Interviewer: What surface does this binder cover?

Designer: A patch of beta strands and adjoining loops on a Cu-Zn superoxide dismutase from Sphingorhabdus. Structures and outcomes here are computed rather than measured, so every statement about binding rests on a prediction of the interface.

Interviewer: The target sequence is: MNRKLILLLAIAPLAACKSLEKPQSKADARADMAAASLRYTDGSGIAKFLQEKGGVRGKLWLQVPRKGNYAMHVHAVGKCEGPDFSSAGPHWNPETKKHGLDNPAGPHKGDLPNIEAYSDINVVVDFFLPDVRLKGEGGMLDADGAALVIHERADDNITDPSGNSGKRIVCGVINRE

The starting design, a helical minibinder of 72 residues, is: MSLREKVEKFAEEIIEELKNKDLSEEDLEKLKKRFREKMREFAHEALDQGLGKEFGKLHSEVMKKLKEARKQ

Folding the sequences together gives this model.
């Protein structure tokens, strides 16, 4: 008698346990992160992406082939087939804007500041992608995925389609961790 | 073991293999690949710990040592 009534009241707390099905487990914490292994002939790098409130934080270590400035962009397809990396597709541009951080009609969502390697070919960069989600509809890692691409020259930050940045020399598929 | 200690220990292993003057081009390419793969693993750890700049400097130090070992 009392056990049946207690079981019915326990069902109400089980409905509250519905919030416990939202896993804030280790698996969900890893869903908030991604990484790209960056490859080219004589060097390597790694980029890490972390979902934050308001956007995606990026951290990069990269060995560039020589001192100088290099363009870096998120590209729309998660493929890095060499030698030209055309498989990565165009810059990630879900809002159909023009290229360039300095372009009033831009930027692409995938446009990022240049990598500056003046004193050392080992570069460490923190960057931020505002109003970006790693996962979900319209997110950076949609059905086509995404790739991080470094170009041989600096981005001029205004000229379509890639800021006169030249050839793609480094590519890494951005994978969820 | 600290990240620096891990990197230095691994670098010494690579340097020791580079001292073998009978390395073929194929052996050298395998060694370079192994070095690059391991350095990415260390970089991944460094970035997770907020040690990116420290790792960048350490990588430069290791590269200098490897270049010297190859000049023999």
């Amino acid at each position: 008698m009392n056990r049946k009534l207690i079981l019915l009241l326990a069902i109400a707390p089980l409905a509250a346990c519905k919030s416990l099905e939202k896993p804030q487990s280790k698996a969900d914490a890893r869903a908030d992160m991604a990484a790209a292994s960056l490859r080219y002939t004589d060097g390597s790098g790694i980029a890490k992406f972390l979902q934050e409130k308001g956007g995606v934080r990026g951290k990069l270590w990269l060995q560039v082939p020589r001192k100088g400035n290099y363009a870096m962009h998120v590209h729309a397809v998660g493929k890095c087939e060499g030698p030209d990396f055309s498989s990565a597709g165009p810059h990630w541009n879900p809002e159909t804007k023009k290229h360039g951080l300095d372009n009033p009609a831009g930027p692409h969502k995938g446009d990022l500041p240049n990598i500056e390697a003046y004193s050392d070919i080992n570069v460490v960069v923190d960057f931020f992608l505002p109003d970006v989600r790693l996962k979900g509809e319209g997110g950076m890692l949609d059905a086509d995925g995404a790739a991080l691409v470094i170009h041989e020259r600096a981005d001029d930050n205004i000229t379509d389609p890639s800021g006169n940045s030249g050839k793609r020399i480094v590519c890494g598929v951005i994978n969820r961790e | 073991m600290s990240l620096r200690e891990k990197v230095e220990k691994f670098a010494e292993e690579i340097i020791e293999e580079l001292k073998n003057k009978d390395l073929s081009e194929e052996d050298l390419e395998k060694l370079k690949k192994r070095f690059r793969e391991k350095m990415r693993e260390f970089a991944h750890e460094a970035l997770d710990q907020g040690l990116g700049k420290e790792f960048g400097k350490l990588h430069s130090e290791v590269m200098k040592k490897l270049k010297e070992a190859r000049k023999q």

The first variant combines p.Ala43Met and p.Gly52Trp. Binder Ala43 rests on target Trp61, and Gly52 grazes target Val124. Would these swaps be expected to raise or lower binding?

Designer: Lower it sharply, most likely. No reliable pose emerges. Both add bulk, so crowding is plausible, but I can't separate their effects.

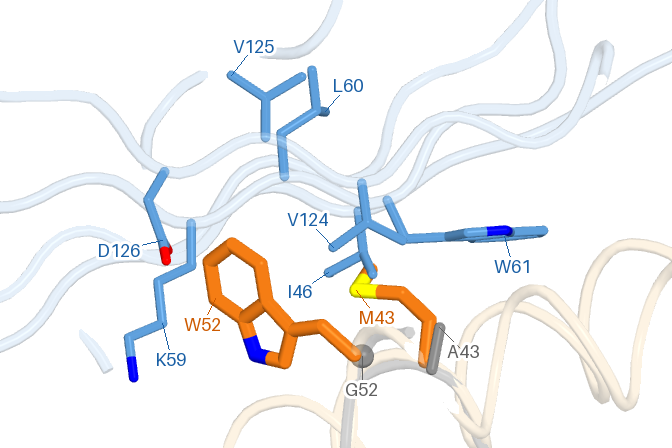
The swaps p.Ala43Met and p.Gly52Trp near target Trp61 and Val124, overlaid on the earlier pose, with old side chains gray, new ones orange and target residues blue. In every panel, a dashed line is a polar contact in that particular model; the description keeps to bonds found in a majority of the models.

Interviewer: Binder Phe55 and His59 both lie against target Trp61, and His59 hydrogen-bonds to target Asn122. Do p.Phe55Gln and p.His59Phe give better predicted affinity?

Designer: No, far poorer, and the binder can't be placed with confidence. Losing the Phe55 ring beside the tryptophan may be costly, though the swaps come together.

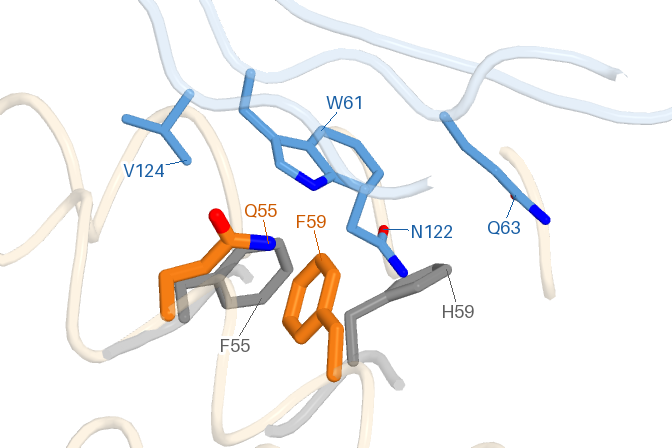
The swaps p.Phe55Gln and p.His59Phe near target Trp61 and Asn122, overlaid on the earlier pose.

Interviewer: Any predicted benefit from changing that histidine alone, with p.His59Ser?

Designer: No benefit, no harm. Serine only brushes target Trp61 and Asn122, which suggests the histidine's contacts are dispensable here. The starting design remains the working design.

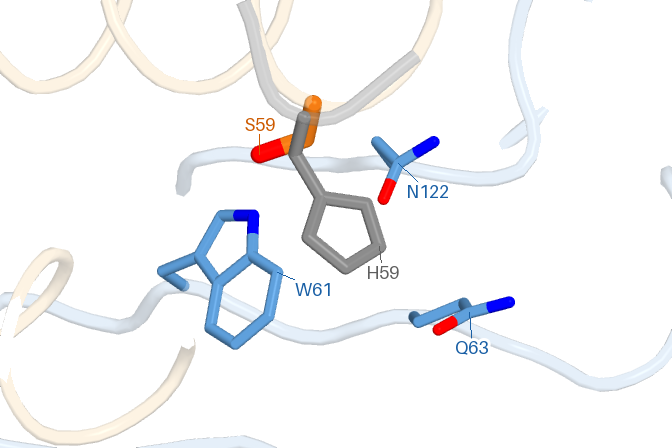
The swap p.His59Ser beside target Trp61, Gln63 and Asn122.

Interviewer: Binder Leu47 nestles against target Ile46, Lys48, Lys59 and Leu60. Is the p.Leu47Gln variant predicted to bind worse?

Designer: Yes, much worse, with no dependable pose. Leucine suits a surface made of isoleucine and the hydrocarbon stems of lysines. A polar amide probably gives up water there without adequate compensation.

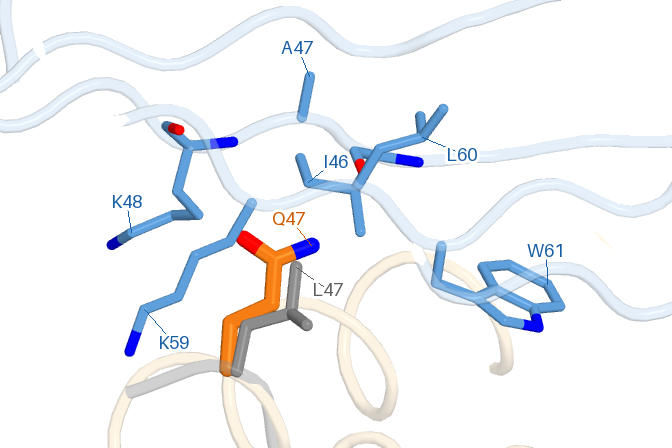
The swap p.Leu47Gln near target Ile46, Lys48 and Lys59, overlaid on the earlier pose.

Interviewer: Binder Gly56 hardly reaches target Trp61 and Asn122. If the working design acquires p.Gly56Gln, which way would predicted binding move?

Designer: Upward, most likely. Gln56 lies against target Asn122 and Val124, with hydrogen bonds to Asn122 involving each residue's backbone. It seems to fill unused space, and glutamine also favors a helix more than glycine does. This becomes the working design.

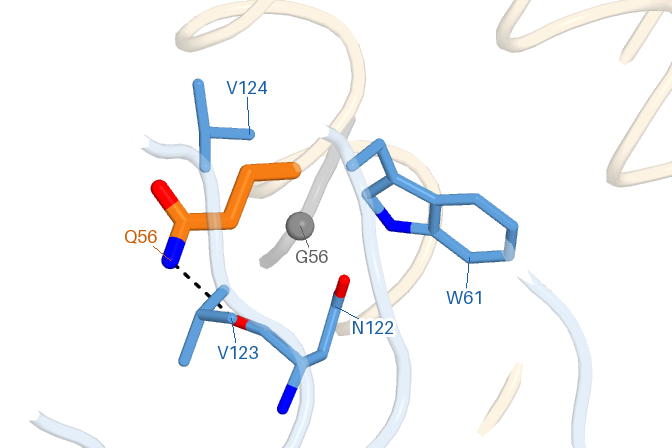
The swap p.Gly56Gln beside target Asn122 and Val124.

Interviewer: Binder Ser60 hydrogen-bonds to target Asp120 and Asn122. Should we expect p.Ser60Ala to strengthen or weaken binding?

Designer: Weaken it considerably, most likely. Alanine scarcely meets either partner, and binder Leu47 loses touch with target Ile46. In this setting, the hydroxyl apparently helps hold the binder in place.

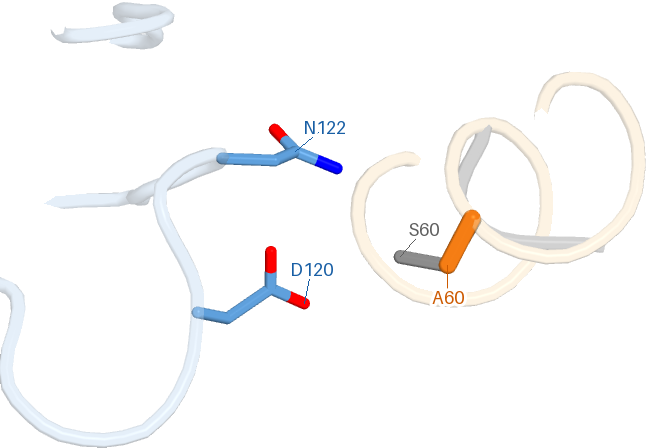
The swap p.Ser60Ala beside target Asp120 and Asn122.

Interviewer: Binder Ala43 still sits on target Trp61, while His59 contacts target Trp61, Gln63 and Asn122. Do p.Ala43Met and p.His59Leu improve predicted affinity?

Designer: No, it's far poorer. Met43 touches target Ile46 and Trp61, but the binder shifts and picks up contacts with the target's hydrophobic N-terminal stretch, where Leu59 grazes Ala10. Both variants with Met43 fare badly, hinting at limited room, though neither isolates it.

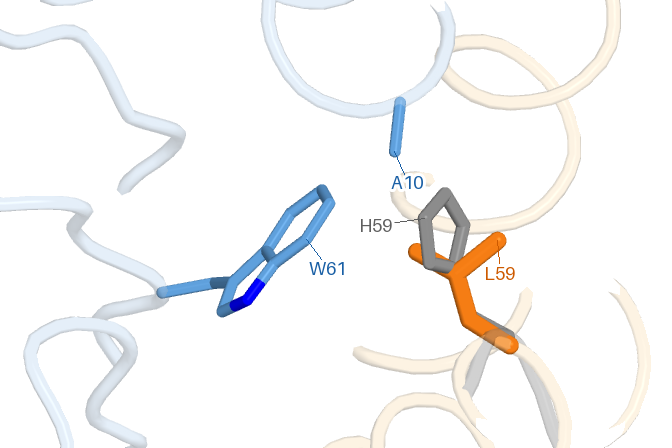
The swap p.His59Leu with target Ala10 and Trp61, the old binder overlaid on the new pose.

Interviewer: Binder Arg40 lies across target Ser37, Arg39, Gly45 and Ile46, and binder Asp48 forms salt bridges with target Arg30 and Lys48. Any predicted gain from p.Arg40Lys with p.Asp48His?

Designer: None. The pair is a liability. Lys40 hydrogen-bonds to target Ser37 and His48 meets target Met33 and Lys48, but the salt bridges vanish. Mostly uncharged histidine may be a poor substitute beside those positive residues.

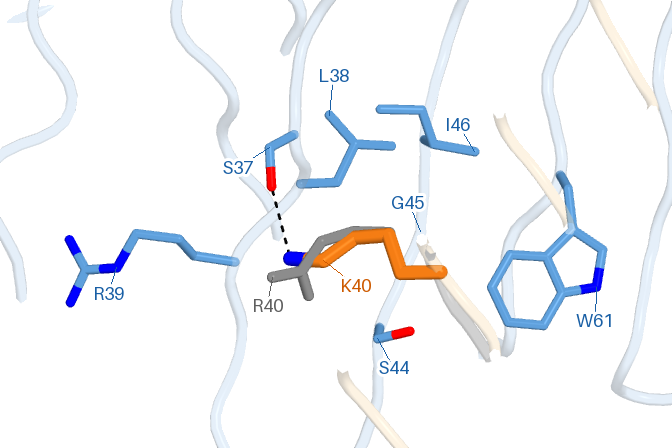
The swap p.Arg40Lys near target Ser37, Gly45 and Ile46.

Interviewer: Binder His44 touches target Ile46 and hydrogen-bonds to target Lys48 and Glu177, while binder Gly52 skims target Val124. Is a variant with p.His44Ser and p.Gly52Glu predicted to be worse?

Designer: No, it's better, and both swaps enter the working design. Binder Ser44 keeps a hydrogen bond to target Lys48. Glu52 leans on target Val124 and forms a salt bridge with target Lys59. That charge pairing is an appealing explanation, but either swap could contribute.

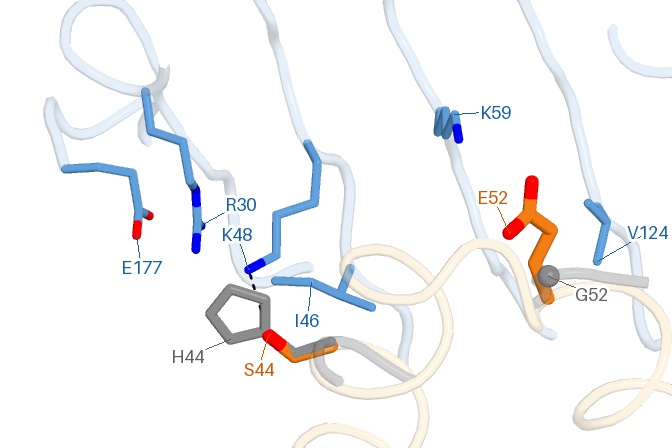
The swaps p.His44Ser and p.Gly52Glu near target Lys48, Lys59 and Val124.

Interviewer: Binder Arg36 lies on target Asp42 and Gly43, with a backbone hydrogen bond to target Ser44. Binder Ser60 still bonds to target Asp120 and Asn122. With p.Arg36Tyr and p.Ser60Ala, where would modelled binding go?

Designer: Up, most likely, and both are carried forward. Tyr36 keeps the loop contacts and reaches target Gln63, Ala60 settles on target Ile121, and binder Lys32 gains a salt bridge to target Asp42. The alanine alone is harmful in the earlier design, so its effect probably depends on the other swaps.

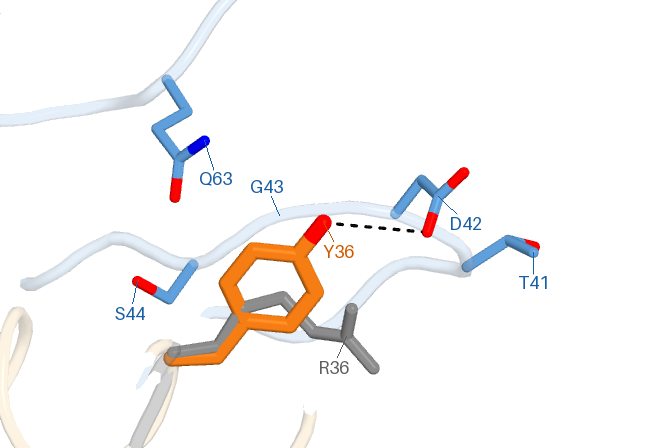
The swap p.Arg36Tyr beside target Asp42, Gly43, Ser44 and Gln63.

Interviewer: Binder Tyr36 and His59 now both touch target Gln63, and His59 retains target Trp61 and Asn122. Would p.Tyr36His with p.His59Asn be expected to raise or lower binding?

Designer: Lower it greatly, most likely. His36 keeps the loop and Asn59 bonds to target Asn122, but neither holds Gln63, and binder Ala60 leaves target Ile121. The smaller side chains may cover too little surface.

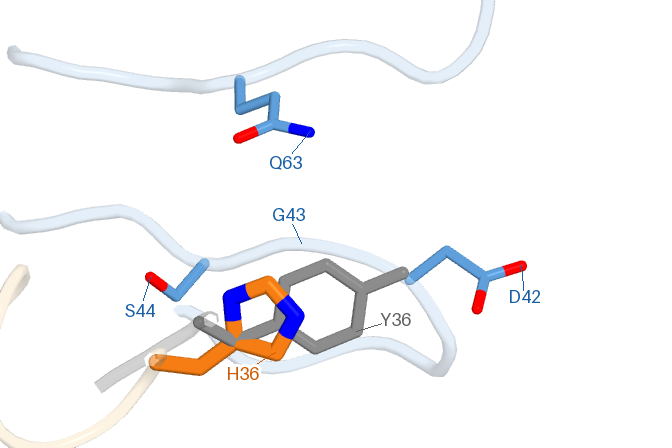
The swap p.Tyr36His near target Asp42, Gly43 and Gln63.

Interviewer: Binder Lys32 and Tyr36 both engage target Asp42. Do p.Lys32Asn and p.Tyr36Ser yield better computed affinity?

Designer: No, much poorer. Asn32 finds no lasting partner, Ser36 only brushes target Ser44, and the binder moves. Removing both the charge and the ring probably loosens its hold on the loop.

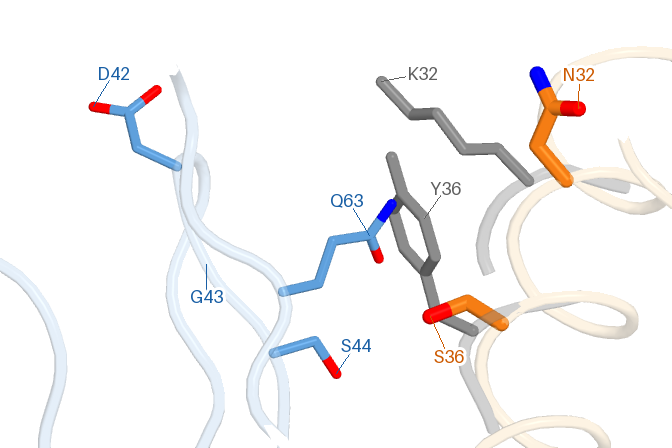
The swaps p.Lys32Asn and p.Tyr36Ser near target Asp42, Gly43 and Ser44.

Interviewer: Binder Met39 lightly touches target Ser44 and Trp61, and binder Ala60 rests on target Ile121. Any predicted benefit from p.Met39Asp with p.Ala60Ile?

Designer: None, they do harm. Asp39 sits against target Trp61, while Ile60 meets target Asp120 and Asn122 instead of Ile121. Both look mismatched, with a charge against a ring and a hydrophobic group against polar residues.

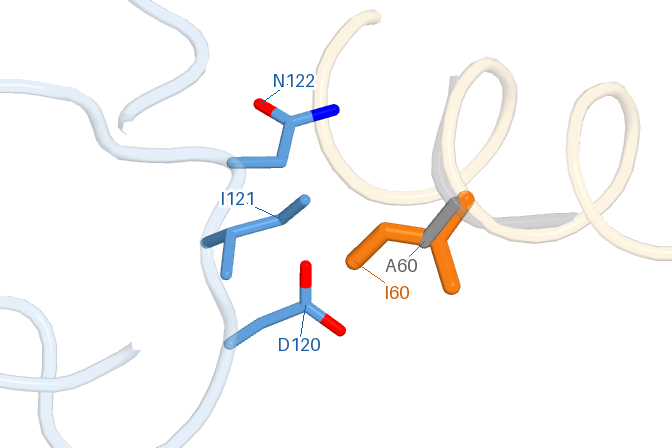
The swap p.Ala60Ile beside target Asp120, Ile121 and Asn122.

Interviewer: Consider p.Met39Leu with p.Asp48Lys, replacing that same methionine and the aspartate paired with target Lys48. Is predicted binding worse?

Designer: Yes, far worse. The binder shifts, Leu39 hardly touches target Trp61, and binder Arg40 and Leu47 lose target Ile46. The new lysine barely meets target Lys48, plausibly because repulsion replaces attraction, though Leu39 may share responsibility.

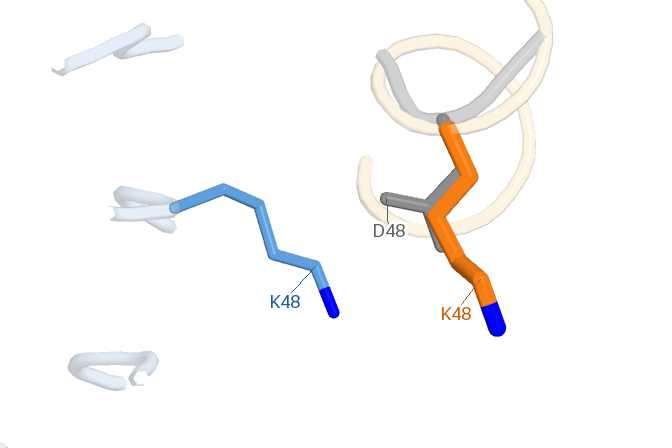
The swap p.Asp48Lys with target Lys48, the old binder overlaid on the new pose.

Interviewer: Binder Gly50, in a loop, grazes target Lys59, and binder Phe55 lies on target Trp61. Suppose we add p.Gly50Tyr and p.Phe55Met. Which way does predicted binding move?

Designer: Steeply downward, most likely, with no trustworthy pose. The loop may need glycine's flexibility, or the tryptophan may need an aromatic partner.

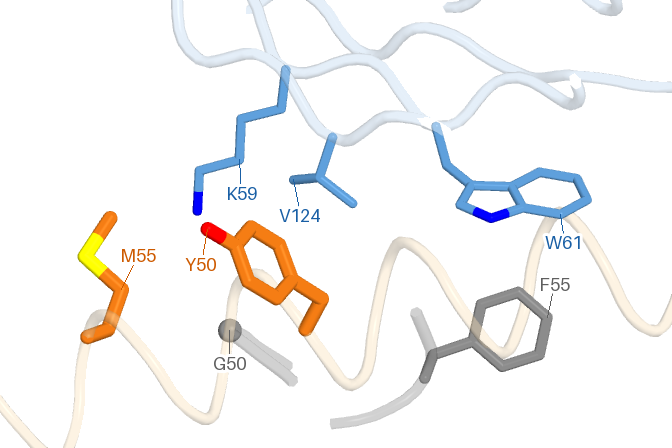
The swaps p.Gly50Tyr and p.Phe55Met near target Lys59 and Trp61, overlaid on the earlier pose.

Interviewer: Binder His59 touches target Trp61 and Gln63 and hydrogen-bonds to target Asn122. Would p.His59Phe alone be expected to raise or lower binding?

Designer: Neither, it would likely leave binding unchanged, so histidine stays. Phe59 contacts all three plus target Ile121, perhaps offsetting lost hydrogen bonds to Asn122 from positions 56 and 59. That tolerance points to Gln55 as the problem in the earlier pair, although the background differs.

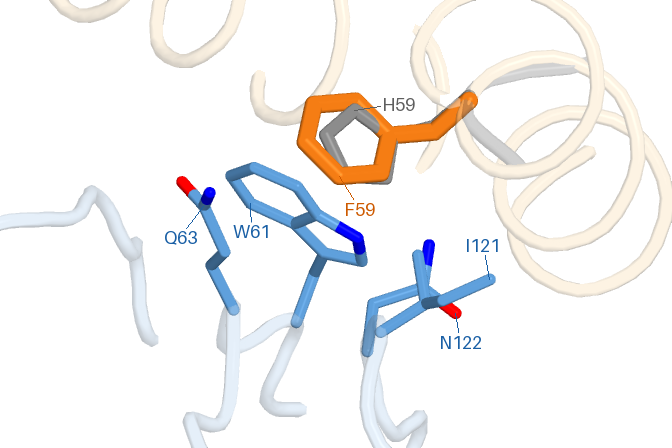
The swap p.His59Phe beside target Trp61, Gln63, Ile121 and Asn122.

Interviewer: Which design comes out best?

Designer: The one carrying p.Arg36Tyr, p.His44Ser, p.Gly52Glu, p.Gly56Gln and p.Ser60Ala. It has a confidently modelled interface and is predicted to bind far better than the start.

Its sequence is: MSLREKVEKFAEEIIEELKNKDLSEEDLEKLKKRFYEKMREFASEALDQGLEKEFQKLHAEVMKKLKEARKQ

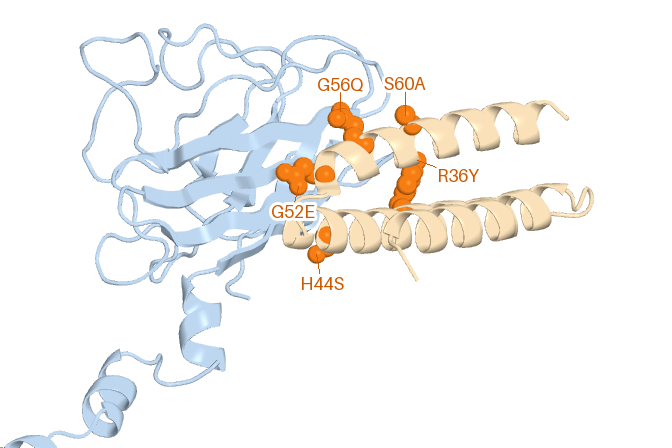
The final complex, with the target pale blue, the binder pale orange and changed side chains as orange spheres.

Interviewer: What does this target want from a binder?

Designer: The predictions favor a hydrophobic center, with binder Leu47 on target Ile46 and the lysine stems, and small Ala43 and aromatic Phe55 on target Trp61. Around it, they favor glutamine at 56 to bond with target Asn122, acids at 48 and 52 facing target Lys48 and Lys59, and Lys32 and Tyr36 at the target's Asp42 loop. Binder position 59 tolerates serine or phenylalanine, while the choice between serine and alanine at 60 depends on context.

They argue against making binder position 47 polar. Less certainly, because the evidence comes from paired swaps, they disfavor bulk at 43, losing the ring at 55, shrinking Tyr36 and removing the negative charge at 48.